# Designing a minibinder for a PD-(D/E)XK nuclease domain-containing protein

Target, a PD-(D/E)XK nuclease domain-containing protein from Myxococcota: MSGHDYRDSIAAYVLTNFGAHGLLVYKEVPLGTTIIGKRRRIDVLVRSKASGQALGIECKYQSTSGTTDEKIPYALQDLEAMWIPGCLAYAGSGWSTGVLHTLEGSRLAVRCEPDAKLARTKATEELDHVIASVFGLWDLVLPERCLVKPDGQQLTLPGSPLARAKPTKPASSKKTTG

Starting binder: MLEEYKEFLKKNGHFDKENAEILEEGYEFAKNASPEERERKIKAMQELIKFAENSDDPEDKKKLEEYKILLKIMQE

A model of the two together, with the target as the first chain:
């Protein structure tokens, strides 16, 4: 799989699983000056028609060690500086241990490896949660079995179902953001 | 301040309605960010400027004007 193929798989994955829920998916969107210089491009841009909210996704795939590995800190700085929400989707086996620690420790990076069916799986779950967080699509991604109901019950026993709620990547506290 | 960036975009490239809407949404997101998030964004932009200033690639230097406008807006 090339980096170009990986970007296309991320775009197709998002369109397949979220397009019917009011999201538009764009590839290679220029978000900066275009006249003479190198264009700043976002690999995948996801936008809600209803809310106007947008998410920029940079896609990094590395099957063997290479120069992509060395550019990760710059890519994370670029995403942090963006005015729209952003994340870095990554996959492949060629990342050095140090870069993997950086990626796994960053709140901006998600591991995502769509399969050929483009189905929602554990391998795409982190990206699903980012999309749900940005666009308010939690009903689509959260399991119904974890819903606490006001007049019913999930269980009243001391050992309530221990199925772990799948945490979102960011903290749930609104007050830490502002 | 956003008008300065819009003028930069118009002067330097094609500027369509959909990009304008994305830009307005991004501005509102950045304006309403927590103090900690704003500081992270400011620091990240400053590092990008340092990289571009020290690069031999003319394409990186072309980004300097854009980065400086964006930094100014973020620091208001």
């Amino acid at each position: 799989m090339s980096g170009h193929d990986y970007r296309d798989s991320i775009a197709a994955y998002v369109l397949t699983n979220f397009g019917a829920h009011g999201l538009l998916v764009y590839k290679e969107v220029p978000l900066g000056t275009t006249i003479i210089g190198k264009r700043r491009r976002i690999d995948v841009l996801v936008r809600s028609k209803a809310s106007g909210q947008a998410l920029g996704i940079e896609c990094k795939y590395q099957s063997t060690s290479g120069t992509t590995d060395e550019k990760i800190p710059y890519a994370l700085q670029d995403l942090e500086a963006m005015w729209i929400p952003g994340c870095l989707a990554y996959a492949g086996s060629g990342w050095s241990t140090g870069v993997l620690h950086t990626l796994e420790g960053s709140r901006l990076a998600v591991r995502c490896e769509p399969d050929a069916k483009l189905a929602r799986t554990k391998a795409t779950e982190e990206l699903d949660h980012v999309i749900a967080s940005v666009f308010g699509l939690w009903d689509l991604v959260l399991p119904e079995r974890c819903l606490v109901k006001p007049d019913g019950q999930q269980l009243t026993l001391p050992g309530s179902p221990l199925a772990r709620a799948k945490p979102t990547k960011p903290a749930s506290s609104k007050k830490t953001t502002g | 301040m956003l008008e300065e960036y819009k003028e930069f975009l118009k002067k330097n490239g094609h500027f369509d309605k959909e990009n304008a809407e994305i830009l307005e949404e991004g501005y509102e997101f950045a304006k309403n960010a927590s103090p900690e998030e704003r500081e992270r964004k400011i620091k990240a932009m400053q590092e990008l400027i340092k990289f571009a200033e020290n690069s031999d690639d003319p394409e990186d230097k072309k980004k300097l004007e854009e980065y400086k406008i964006l930094l100014k807006i973020m620091q208001e």

None of these binders has been made or tested, so every structure and binding effect is a prediction.

## 1. What do E21N, G26V and I73A do to the binder?

Together they are predicted to be damaging. In the starting design, E21 forms a salt bridge with target R47, G26 grazes target W83 and I84, and I73 rests against W83. The variant has no reliable placement on the target. Lost charge, crowding or reduced packing could each contribute, so the starting design remains the current lead.

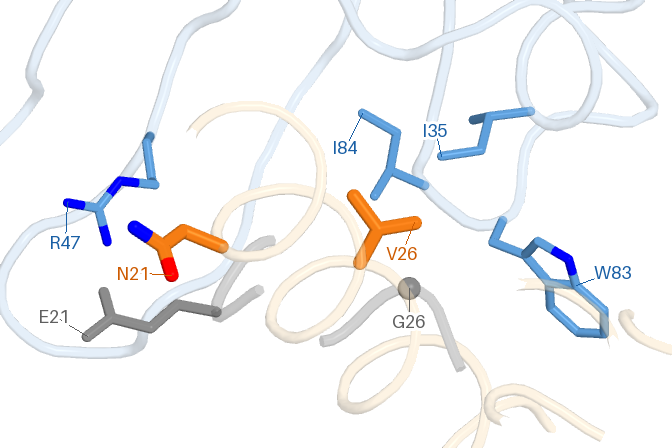
G26V and E21N near target I35, R47, W83 and I84, with old side chains gray, new ones orange and target residues blue. Dashes in these pictures mark polar contacts in a single prediction; a bond that most other predictions lack is treated as absent in the text.

## 2. How does the design respond to E36R and E47Q?

The predicted effect is damaging, and the binding mode becomes uncertain. Both glutamates lie in binder helix 3, where E36 has no consistent partner and E47 only brushes target Q77. Such sparse contacts do not explain the result.

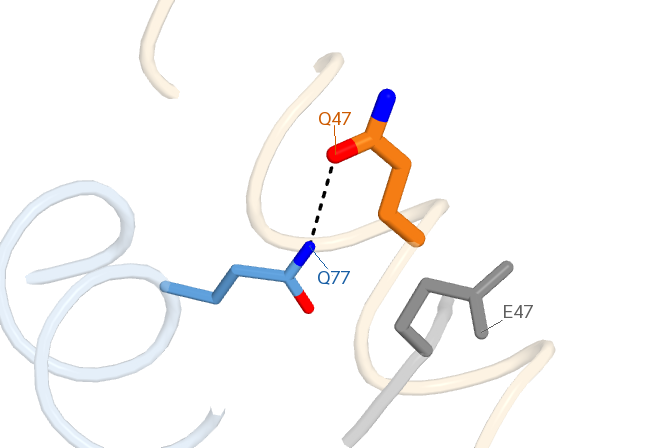
E47Q beside target Q77.

## 3. What about L9Q with E66D?

This pair is predicted to be damaging. Binder L9 lightly touches target T33, and E66 lies against target G32. A more polar side chain and a shorter one may fit this loop less well, but the variant is too poorly positioned to tell.

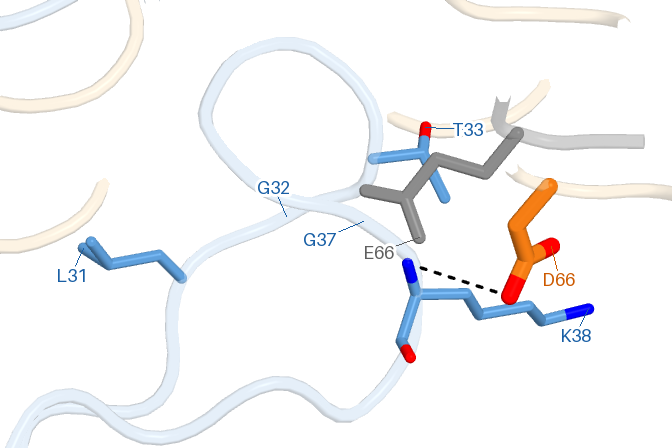
E66D near target G32, T33 and K38.

## 4. What happens with L9K and N12K?

The variant is predicted to be strongly damaging and has no dependable bound structure. In binder helix 1, L9 skims target T33 and N12 has no lasting contact. Both polar replacements of L9 accompany losses, suggesting that its hydrophobicity matters, perhaps to the binder's own fold.

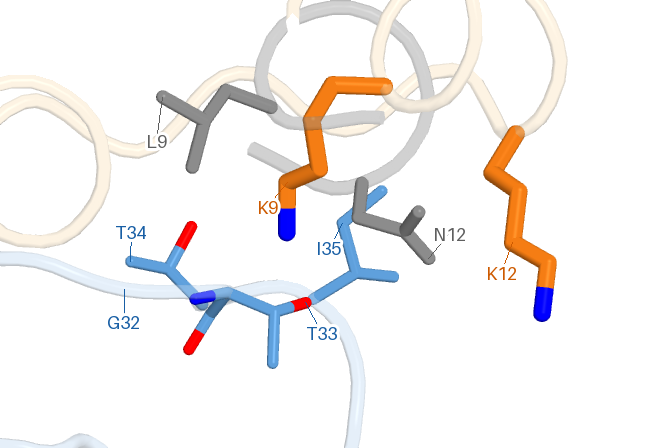
N12K and L9K, overlaid on the earlier pose, near target G32, T33, T34 and I35.

## 5. How do Y5A, K11F and E18G fare?

They are predicted to be severely damaging, leaving the complex ill-defined. Binder Y5 hydrogen-bonds to the backbone of target L31, which alanine's side chain cannot do. K11 and E18 have no steady partners in the current lead, though glycine at 18 could loosen helix 2.

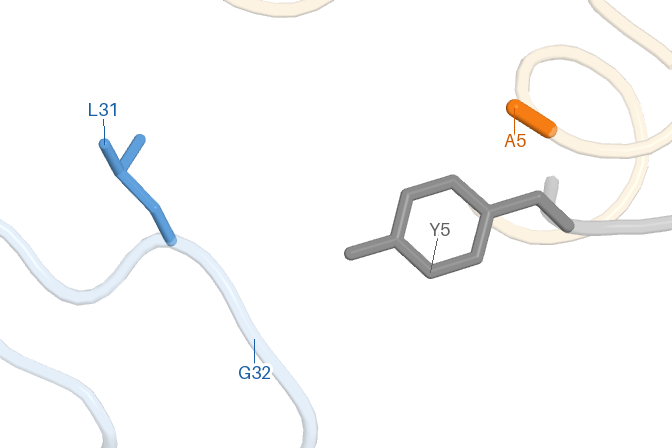
Y5A, overlaid on the earlier pose, beside target L31 and G32.

## 6. What follows from A44M and K63Q?

The prediction is again heavily damaging, with no clear docking position. Binder A44 nestles against Q77, E80 and A81 on a target helix, where methionine may be too bulky. K63, which leans on target K38, changes too, so crowding is only one possible cause.

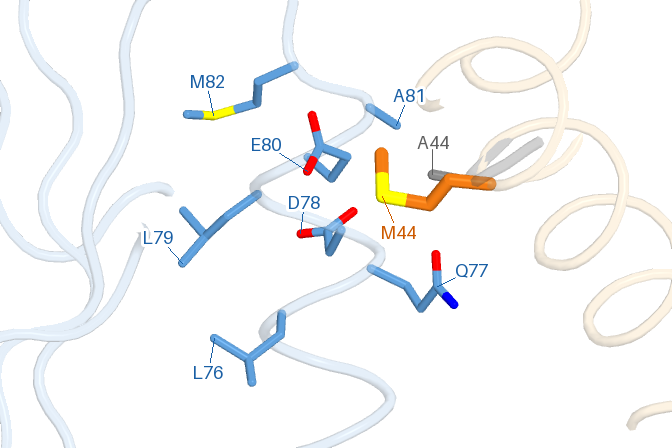
A44M, overlaid on the earlier pose, facing target Q77, E80 and A81.

## 7. Where do Y5L and K62S leave the design?

These edits are predicted to be damaging, and the binder's placement is unresolved. Leucine is hydrophobic but lacks the hydroxyl that lets Y5 bond to target L31. Since binder K62 has no stable target contact, the tyrosine is the likelier explanation.

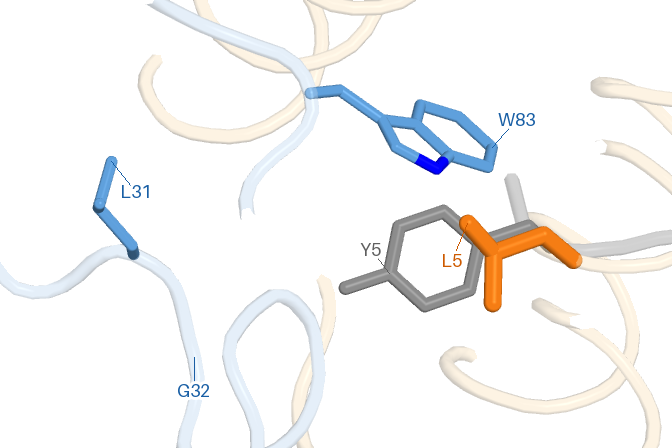
Y5L near target L31, G32 and W83.

## 8. What is the effect of L23H and F51L?

A strongly damaging change is predicted, with no trustworthy pose. Binder L23 sits at the edge of target W83, while F51 presses on target Y74. Adding polarity beside one ring and removing an aromatic partner from the other could both weaken hydrophobic packing.

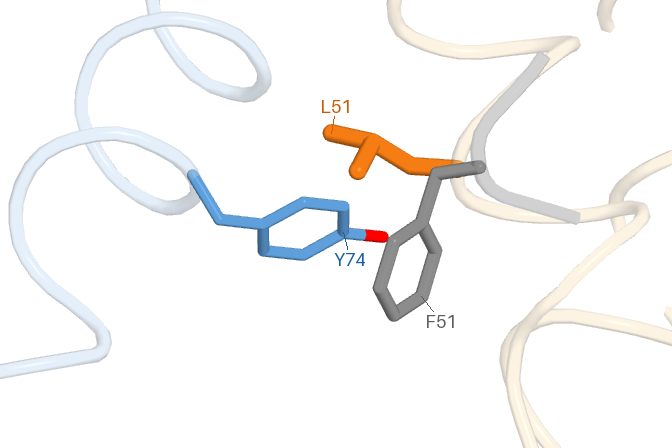
F51L, overlaid on the earlier pose, beside target Y74.

## 9. How do L2S, I22V and A30D affect the design?

The combination is predicted to be very damaging, and no convincing complex emerges. Binder L2 and A30 both lie against target W83, and I22 grazes target L45 and R47. Serine and a charged aspartate are plausibly poor companions for the largely nonpolar tryptophan ring.

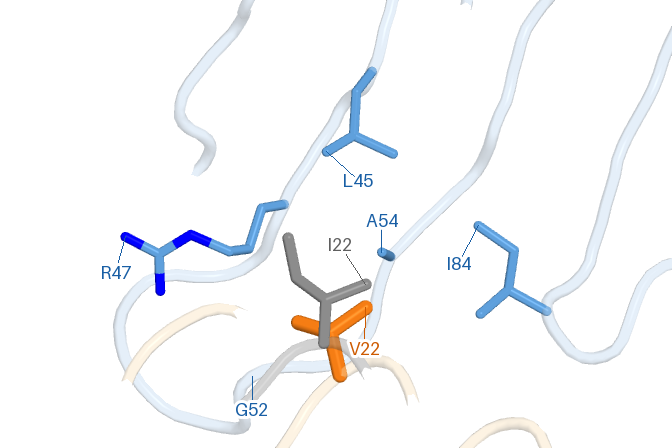
I22V near target L45, R47 and I84.

## 10. What comes of G26L, S34T and L48N?

This set is predicted to be severely damaging, and its position on the target is uncertain. Leucine adds bulk where binder G26 approaches target W83 and I84, and asparagine replaces the hydrophobic L48 that meets target Y74. S34, in a binder loop, has no regular contact. Both larger residues at 26 accompany losses, hinting at limited room.

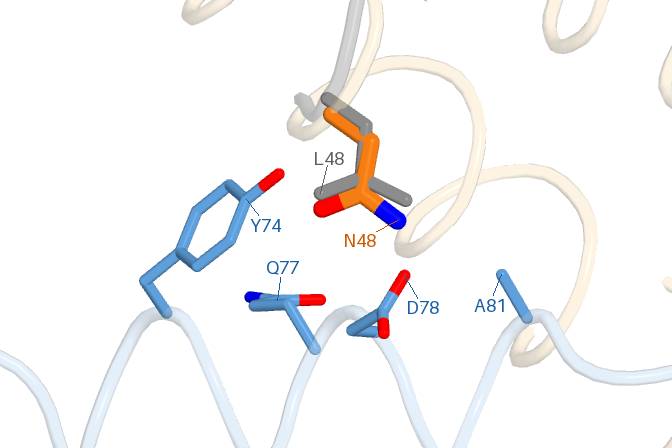
L48N, overlaid on the earlier pose, near target Y74, Q77, D78 and A81.

## 11. What happens with E25Q and A30Y?

The pair is predicted to be highly advantageous, and this variant becomes the current lead. Binder E25 only brushes target G52, whereas the neutral Q25 settles against it. Y30 keeps alanine's contact with target W83 but offers a broad aromatic face, which may suit that ring better than either alanine or aspartate. Either edit, or both, could account for the gain.

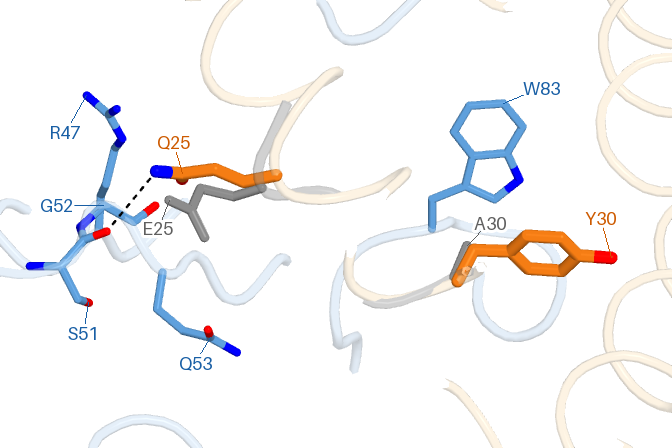
E25Q and A30Y with target G52, Q53 and W83.

## 12. What do L2M, Y5S and Y27W change?

Against the new current lead, they are predicted to be damaging. M2 loses leucine's contact with target W83. Y5, which now only grazes target G32, becomes a serine that brushes W83, while W27 rests on W83 as Y27 does. The binder shifts and its A44 loses target Q77, so the cost may be spread across the interface.

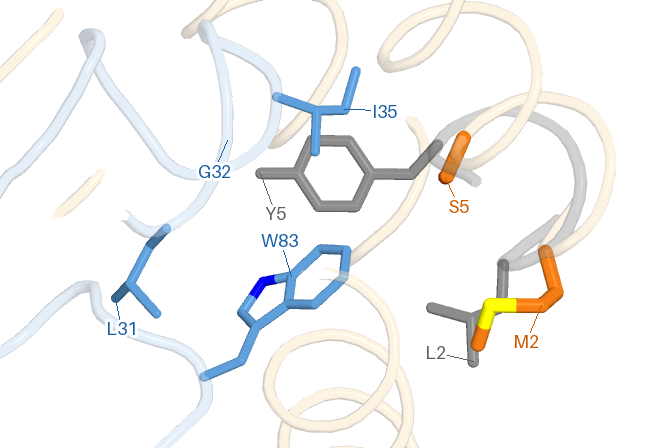
Y5S and L2M near target L31, G32, I35 and W83.

## 13. How about A44R, E47Y and K63E?

The outcome is predicted to be strongly damaging, with no reliable binding mode. In the current lead, A44 fits against target Q77, E80 and A81, E47 rests on Q77, and K63 has no steady partner. Like methionine, arginine may overfill position 44, although both variants also alter K63.

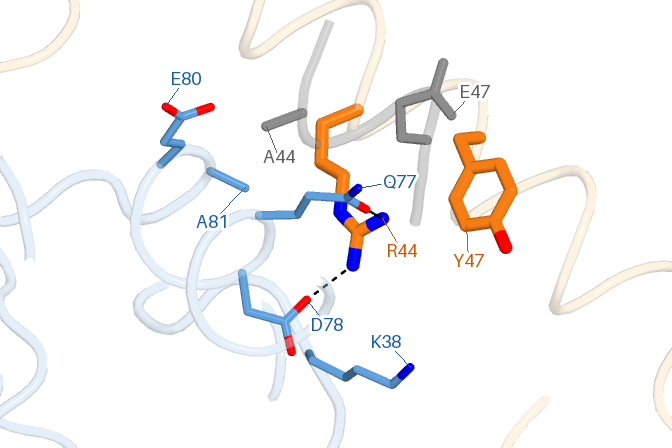
A44R and E47Y near target Q77, E80 and A81.

## 14. What results from E21N and E59L?

These edits are predicted to be tolerated, with essentially no change, and the current lead is kept. N21 gives up the salt bridge to target R47, and binder position 59 has no consistent contact before or after. The bridge therefore looks dispensable here, which casts suspicion on G26V or I73A in the first variant.

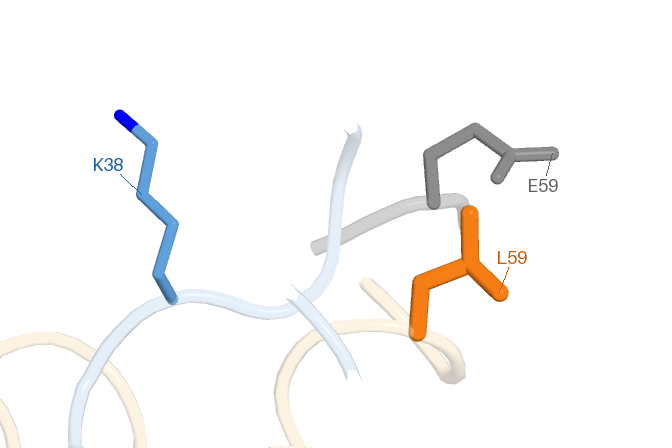
E59L near target K38.

## 15. How do N19S, F29R and E59R fare?

They are predicted to be advantageous, and all three join the current lead. R29 preserves phenylalanine's packing on target P85 and adds a hydrogen bond to the backbone of target W83. Arginine's long stem and polar tip may suit both jobs. S19 brushes target L31, where N19 also reaches P30, and position 59 still lacks a steady partner. Nearby, binder I22 gains contact with target I84, and Q25 bonds to the backbone of target Q53. No edit can be credited alone.

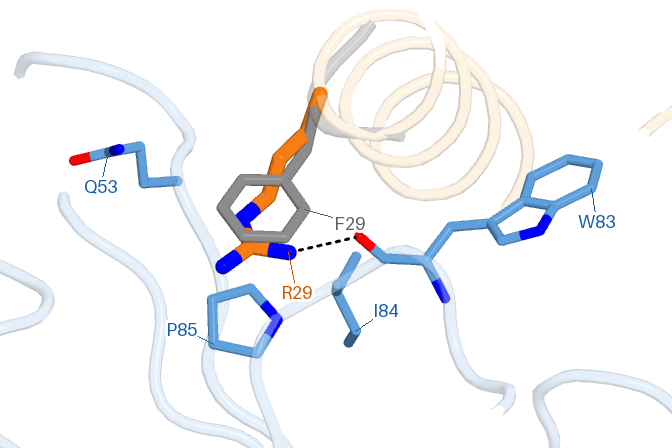
F29R with target Q53, W83, I84 and P85.

## What this target wants from a binder

The best design carries N19S, E25Q, F29R, A30Y and E59R, and is predicted to bind far better than the start.

Final binder: MLEEYKEFLKKNGHFDKESAEILEQGYERYKNASPEERERKIKAMQELIKFAENSDDPRDKKKLEEYKILLKIMQE

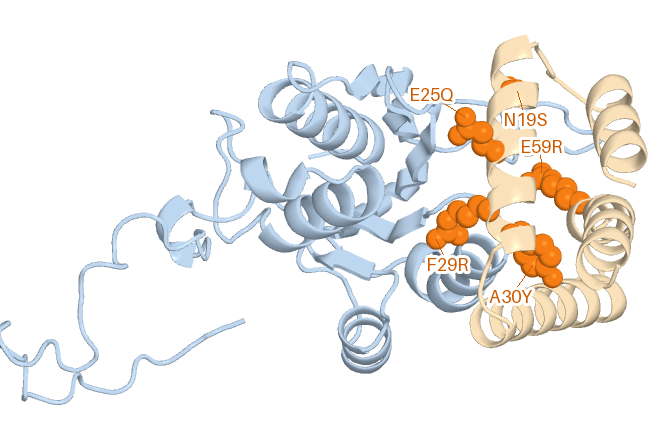
The whole final complex, with the target pale blue, the binder pale orange and side chains that differ from the start as orange spheres.

The predictions favor surrounding target W83 with hydrophobic and aromatic side chains, here binder L2, L23, Y27, Y30, L70, I73 and M74. Beside this cluster, they favor polar groups that reach the target's backbone: binder Q25 to S51 and Q53, R29 to W83, and K41 to E80 and M82.

Along the target's helix, the modelled fit uses a small binder residue at 44 against E80 and A81, leucine at 48 against Q77 and D78, and an aromatic at 51 against Y74. Binder R40 pairs with target E80 despite lying near the positive R107. Binder E18 bonds to target Y26 and, with E21, pairs with target R47, though E21 appears replaceable.

The predictions disfavor bulk at binder positions 26 and 44, polar replacements for L9 or the residues covering W83, and losing Y5. Because every variant combines edits, these single-position preferences remain inferences.